# Fitting a nanobody to a hydrogenase chaperone

How does a binder grip a surface where opposite charges sit among greasy side chains? That is the problem posed by this archaeal HypC/HybG/HupF family hydrogenase formation chaperone. In this document, structures and binding effects alike are inferred by computation, not observed.

Target: MCLAIPGKIVEIEGEKAVVDYGSEKREARLLNPEIKKGDYVVVQNKLILQAVPEKEAMESIKLWREALANED

Starting nanobody: QVQLQESGGGLVQAGGSLRLSCAASGRTDILKAMGWFRQAPGKEREFVAAVDLILLSTYYADSVKGRFTISRDNAKNTVFLQMNSLKPEDTAVYYCAGEAGGYVLDSPKDANYWGKGTQVTVSS

Predicted complex (target, then binder):
Amino acid sequence: MCLAIPGKIVEIEGEKAVVDYGSEKREARLLNPEIKKGDYVVVQNKLILQAVPEKEAMESIKLWREALANED
Amino acid sequence: QVQLQESGGGLVQAGGSLRLSCAASGRTDILKAMGWFRQAPGKEREFVAAVDLILLSTYYADSVKGRFTISRDNAKNTVFLQMNSLKPEDTAVYYCAGEAGGYVLDSPKDANYWGKGTQVTVSS
């Protein structure tokens, strides 16, 4: 899948957030004050663009993990 | 409903190791994270470690990093806490916790389900 995989915000300090993708965590800039710890987000160019509904994010993450697990 | 059952607690000398287990039963498909908290006498229950069941990532309190490891059974109904290099200050009742709300399970308020707890006592 070439689309951005959503990640979960696990830490926020000021305008910086740590976004967890499972296998790695990446720092990104958070400018939208309505986005909170625990939200799933789409990041582009190290900028958090928007929150993704939890159900949609979980489905995408599970599908992506299944694709990687079958990577032989 | 989800039921959580801890096991593996006990008495151990400082520097020793213990492995705690937590078996989840019931509606385990609703769980999004599982983890461990602990409560020493006269203190508030505090976060120890958790695993996100969707992302499969792990989190640890600073006080236990490098000494404790959280892991899962492949069946996904059981989590473990391997506790190495134990110190007297690790003495507490250890509680298994489950989270179903989609938050980050790093505070007692985030847990939706609790086990009954298992005592860990580390003697000097």
């Amino acid at each position: 899948m070439c689309l951005a995989i959503p990640g979960k915000i696990v830490e926020i300090e000021g305008e910086k957030a740590v976004v967890d993708y499972g296998s790695e965590k990446r720092e990104a800039r958070l400018l939208n004050p309505e986005i909170k710890k625990g939200d799933y987000v789409v990041v582009q160019n190290k900028l958090i663009l928007q929150a993704v509904p939890e159900k949609e994010a979980m489905e995408s993450i599970k599908l992506w993990r299944e694709a990687l697990a079958n990577e032989d | 409903q989800v039921q959580l059952q801890e096991s593996g607690g006990g008495l151990v000398q400082a520097g020793g190791s213990l492995r705690l287990s937590c078996a989840a039963s019931g509606r385990t498909d609703i769980l999004k994270a599982m983890g461990w908290f602990r409560q020493a006498p006269g203190k508030e229950r505090e976060f120890v470690a958790a695993v996100d069941l969707i992302l499969l990532s792990t989190y640890y309190a600073d006080s236990v990093k490098g000494r404790f490891t959280i892991s899962r059974d492949n069946a996904k109904n059981t989590v473990f806490l391997q506790m190495n290099s134990l110190k007297p200050e690790d003495t507490a009742v250890y509680y298994c916790a489950g989270e179903a709300g989609g938050y980050v399970l790093d505070s007692p308020k985030d847990a939706n389900y609790w086990g009954k707890g298992t005592q860990v006592t580390v003697s000097s």

Numbering runs sequentially along each chain, without an antibody scheme. The target offers strands bearing Lys8, Val10 and Asp20, a loop bearing Lys37, and helical residues Glu54, Met58, Ile61 and Arg65. All mutations are in the binder, and each mutant is built from and compared with the best design so far, the incumbent.

## 1. Leu55Met and Tyr103Arg

Is this mutant predicted to bind worse than the starting design? No, it does better and becomes the incumbent. In CDR2, Met55 keeps leucine's contacts with target Lys8, Asp20 and Ile61 and adds Tyr21 and Tyr40, though a backbone hydrogen bond to Arg65 disappears. In CDR3, Arg103 preserves the backbone bond to Lys8. Methionine's flexible reach may help, but neither mutation is tested alone.

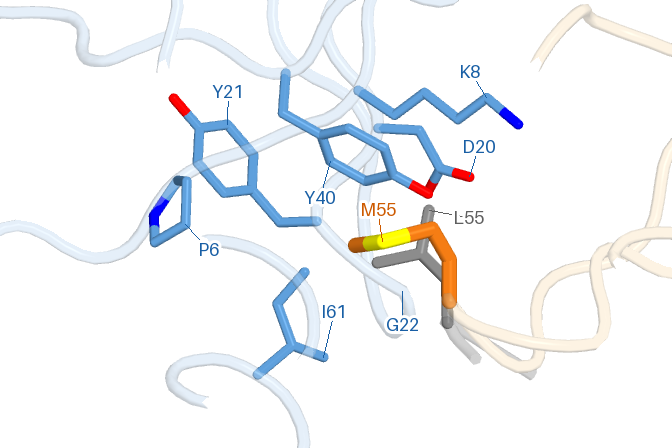
Leu55Met near target Lys8, Asp20, Tyr21, Tyr40 and Ile61, with the old side chain gray, the new one orange and target residues blue. Only one of the repeated predictions is pictured each time, with dashes for its possible hydrogen bonds; the text follows the consensus of the predictions, so the two can differ.

## 2. Tyr59Trp and Val104His

How does this mutant compare in predicted affinity? It falls far short. Tryptophan in CDR2 gives up tyrosine's packing against target Val10 and Lys25. Histidine in CDR3 still meets Val10 and Lys37, but binder Arg103 loses its bond to Lys8. Either mutation could be responsible.

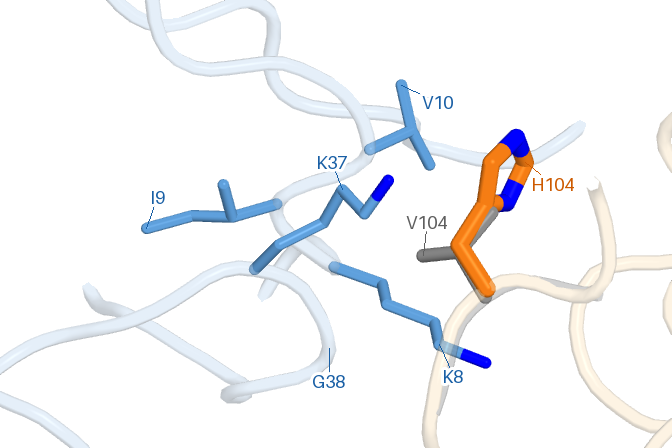
Val104His beside target Val10 and Lys37.

## 3. Leu56Glu and Asp106Leu

Does modelled binding drop? Yes, it drops. Glu56 in CDR2 rests against target Arg65 as leucine does, without forming a salt bridge. Leu106 in CDR3 forfeits aspartate's salt bridge to target Lys37, a loss that may outweigh escaping the like charge of target Glu11.

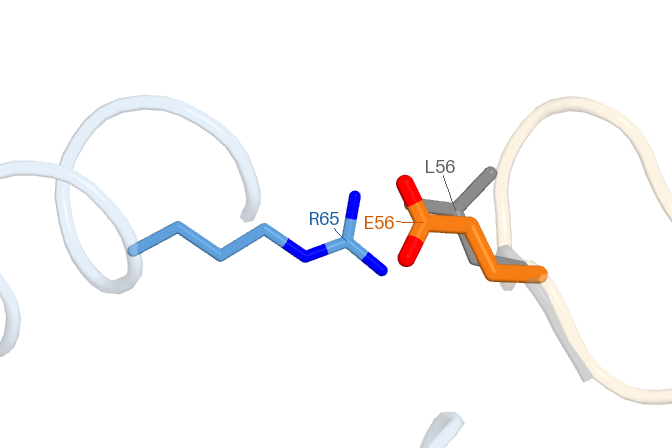
Leu56Glu beside target Arg65.

## 4. Asp52Gly

Would this mutation change predicted binding? Yes, it becomes far weaker, and no reliable bound arrangement emerges. Asp52 in CDR2 forms a salt bridge with target Lys8. Glycine has no side chain to offer, which suggests that this charge pair anchors the complex.

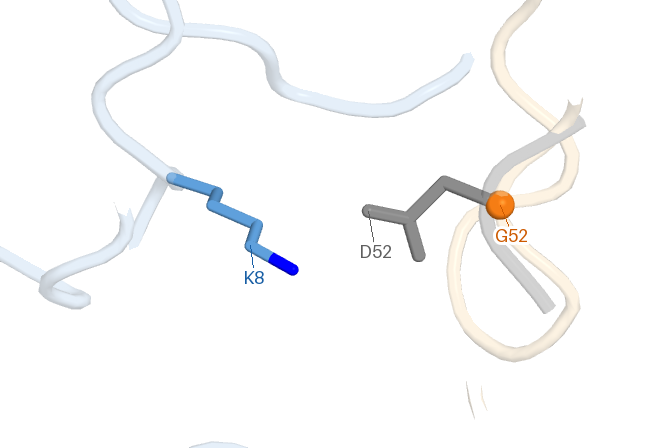
Asp52Gly beside target Lys8.

## 5. Ile54Val and Asp106Ile

Is this mutant expected to bind worse than the incumbent? Yes, it is. The smaller Val54 in CDR2 retains contact with target Tyr40 and Met58 and the backbone bond to Arg65. Ile106 cannot pair with target Lys37, and binder Val104 also leaves that lysine, so a looser CDR3 is a plausible cause.

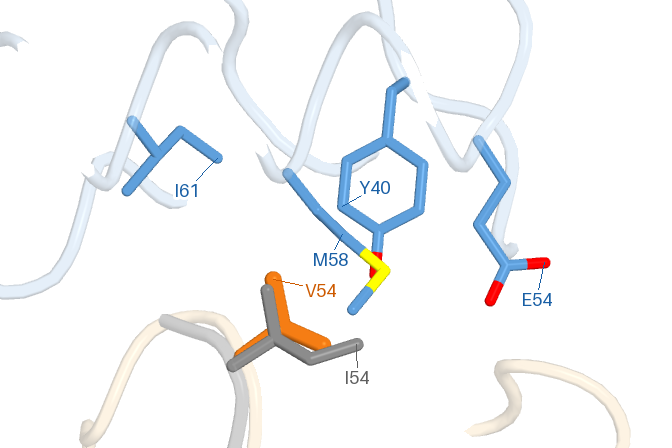
Ile54Val near target Tyr40 and Met58.

## 6. Gly102Glu and Arg103Tyr

How does the computed affinity compare? It falls short of the incumbent's. Gly102 in CDR3 only grazes the target, whereas glutamate brings a negative charge close to target Asp39 and Glu54. The restored Tyr103 keeps the backbone bond to Lys8 but removes a positive charge. Both mutations may make the loop less welcome near these acids.

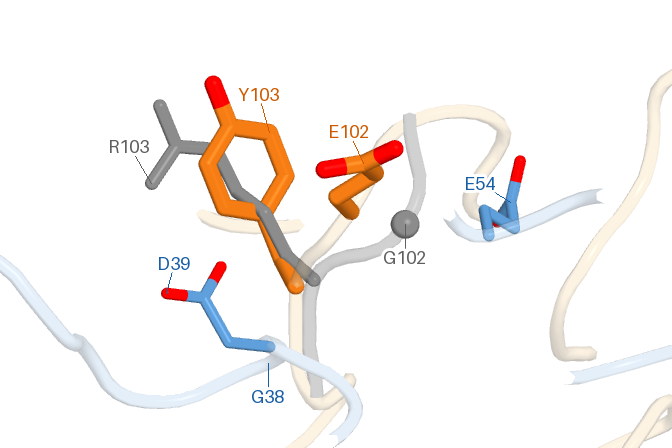
Gly102Glu and Arg103Tyr near target Asp39 and Glu54.

## 7. Tyr59Asp

Does predicted binding drop? No, it climbs, and Asp59 joins the incumbent. Tyrosine's packing against target Val10 and Lys25 disappears, and aspartate makes no lasting contact in its place. Longer-range attraction to Lys25 is conceivable, but the contacts do not explain the gain.

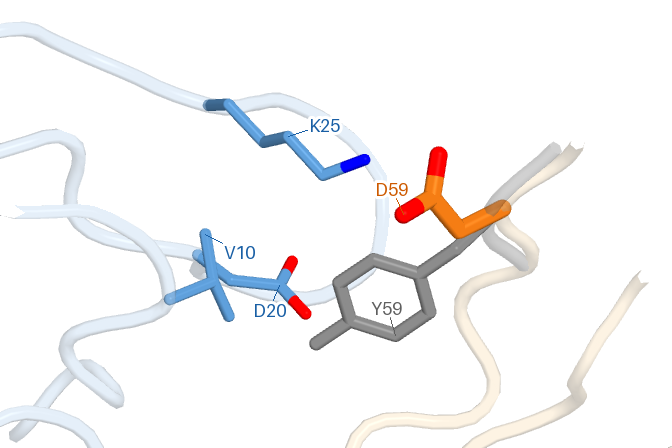
Tyr59Asp near target Val10, Asp20 and Lys25.

## 8. Val104Tyr

Would this mutant be expected to bind any differently? Yes, far more weakly. Tyrosine reaches only the target residues that valine does, Val10 and Lys37, while binder Arg103 loses its backbone bond to Lys8. In this setting, the larger ring seems to disturb CDR3 without finding new partners.

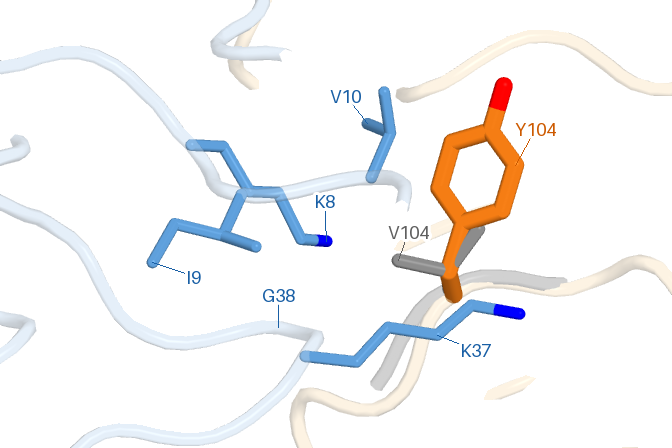
Val104Tyr near target Lys8, Val10 and Lys37.

## 9. Asp52Tyr and Asp106Ser

Is this mutant worse in the model? Yes, far worse, with no dependable placement on the target. Neutral side chains replace the acids that pair with target Lys8 and Lys37. Although Asp52 lies near the like-charged target Asp20, relieving that repulsion apparently cannot compensate.

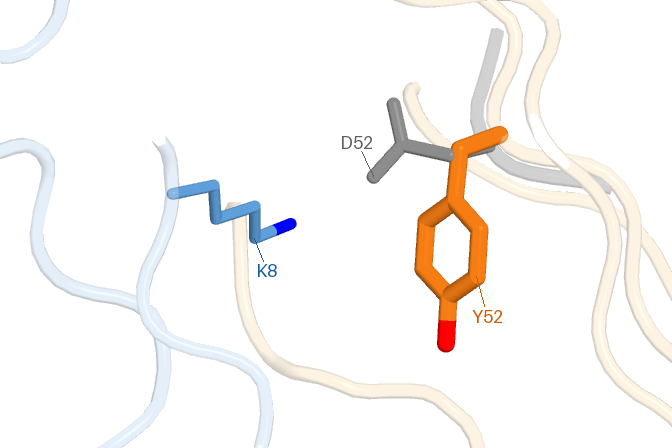
Asp52Tyr beside target Lys8, with the mutant laid onto the earlier design's pose.

## 10. Asp52Asn and Asp106Ile

How does this pair compare in predicted affinity? It falls far short, again without a credible complex. Asparagine has nearly aspartate's shape but no charge for target Lys8. That hints that shape alone is insufficient, although Ile106 also removes the bridge to Lys37.

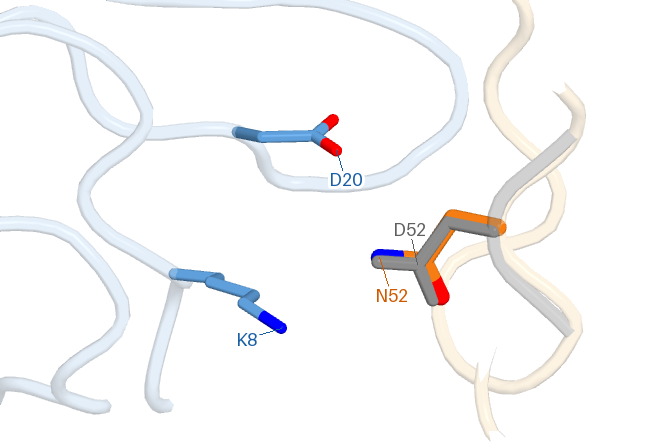
Asp52Asn near target Lys8 and Asp20.

## 11. Ile54Pro

Does computed binding drop? Yes, it does. Proline keeps both the packing against target Met58 and the backbone bond to Arg65. Its ring restricts the backbone and might reshape CDR2, but the contacts leave the decline unexplained.

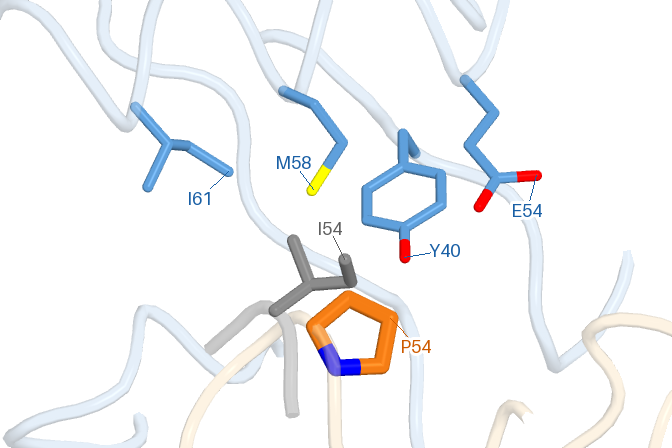
Ile54Pro near target Met58 and Ile61.

## 12. Asp52Gly and Asp106Ala

Would these mutations alter predicted binding? Yes, it is far weaker, and the model finds no convincing fit. The salt bridges to target Lys8 and Lys37 both lose their acids. Asp52Gly does this much harm alone, so alanine's share is unclear.

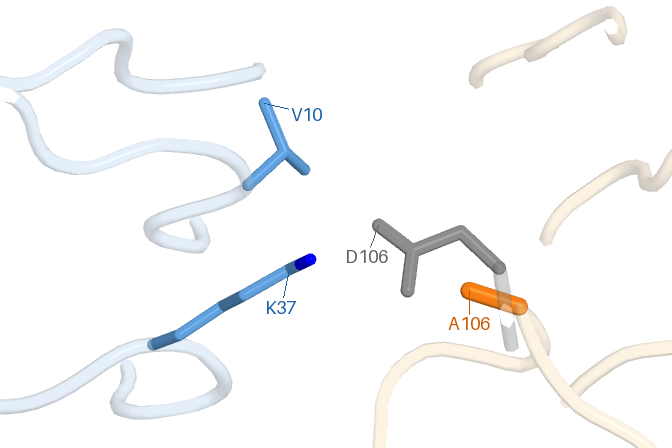
Asp106Ala near target Val10 and Lys37.

## 13. Ile54Pro and Val104Tyr

Is this mutant predicted to bind worse than the incumbent? No, it binds better in the model, and both mutations are kept. Pro54 retains isoleucine's contacts. Tyr104 now extends beyond target Val10 and Lys37 to Lys8, Ile9 and Asp20, hydrogen-bonding to the last. The backbone bond to Lys8 passes from binder Arg103 to Gly102, and Arg103 bonds to the backbone of Lys37.

Each mutation alone loses to this same incumbent, so the gain belongs to the pair. Perhaps proline adjusts how the nanobody sits, letting the tyrosine settle across the strands.

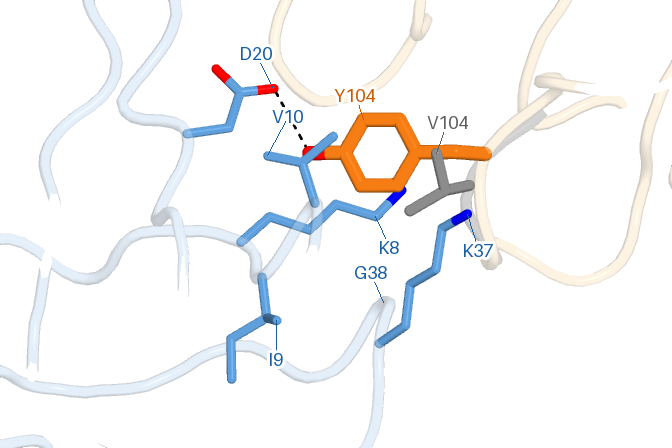
Val104Tyr among target Lys8, Ile9, Val10, Asp20 and Lys37.

## 14. Lys32Met

How does this mutant compare in expected affinity? It falls far short, and no trustworthy complex forms. Lys32 in CDR1 makes a salt bridge with target Glu54. Methionine is similarly long but uncharged, so the positive tip probably matters most.

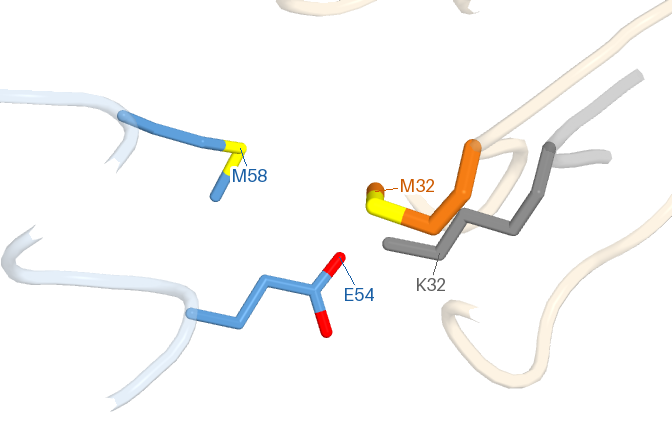
Lys32Met near target Glu54 and Met58.

## 15. Asp29Ser and Ser107Asp

Does modelled binding drop? Yes, steeply. Neither position 29 in CDR1 nor 107 in CDR3 holds the target before or after, so the effect seems indirect. Binder Asp110 gains a salt bridge to target Lys37, but Arg103 loses one to Asp39 and Tyr104 leaves Lys8 and Ile9, suggesting that CDR3 shifts.

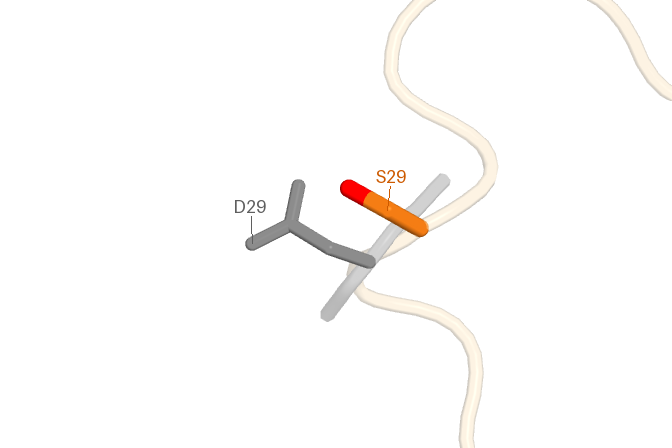
Asp29Ser, with no target residue close enough to be drawn.

## 16. Leu56Met and Tyr104Leu

Would this mutant bind differently in the prediction? Yes, far more weakly. Met56 only brushes target Arg65, against which leucine packs. Leu104 keeps target Lys8, Val10 and Lys37 but loses Ile9 and Asp20, having no hydroxyl for the hydrogen bond. Both losses may contribute.

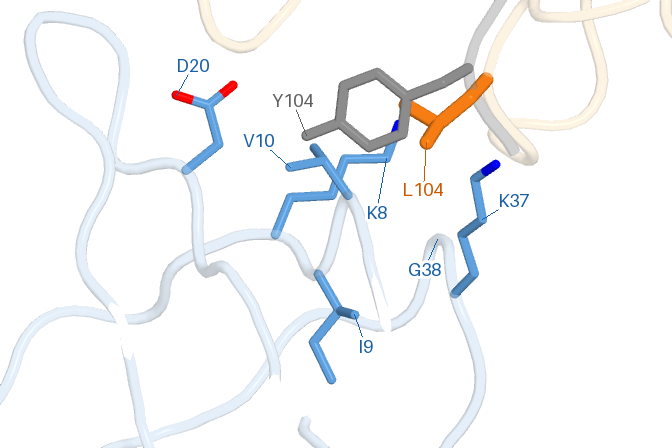
Tyr104Leu near target Lys8, Ile9, Val10, Asp20 and Lys37.

## What this target wants

The best design is mutant 13, carrying Ile54Pro, Leu55Met, Tyr59Asp, Tyr103Arg and Val104Tyr. It is predicted to bind far better than the start, with a confidently modelled interface.

Final nanobody: QVQLQESGGGLVQAGGSLRLSCAASGRTDILKAMGWFRQAPGKEREFVAAVDLPMLSTDYADSVKGRFTISRDNAKNTVFLQMNSLKPEDTAVYYCAGEAGGRYLDSPKDANYWGKGTQVTVSS

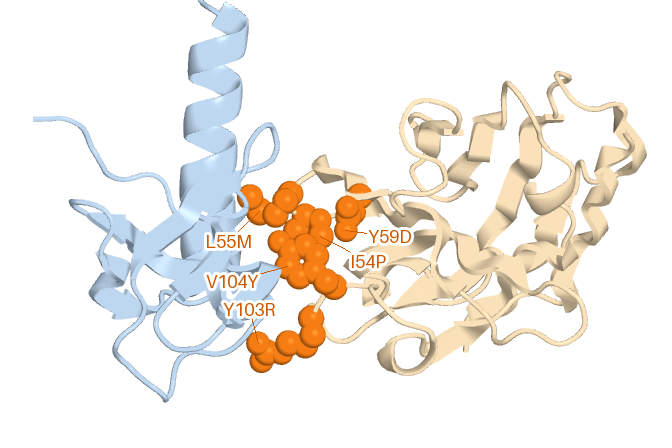
The final complex, with the target pale blue, the binder pale orange and side chains that differ from the start as orange spheres.

The predictions favor complementary charges, most clearly binder Asp52 opposite target Lys8 and binder Lys32 opposite Glu54. Binder Asp106 and Arg103 pair with target Lys37 and Asp39, though neither is tested alone.

Among these salt bridges, they favor close packing: flexible Met55 against target Tyr21 and Ile61, Leu56 against Arg65, and Tyr104 across the strands with its hydroxyl toward Asp20, provided that Pro54 accompanies it. Binder position 59 does better with aspartate than tyrosine, despite making no steady contact.

The predictions argue against neutralizing the charged anchors, putting an acid at binder position 102, or introducing Pro54 or Tyr104 without the other.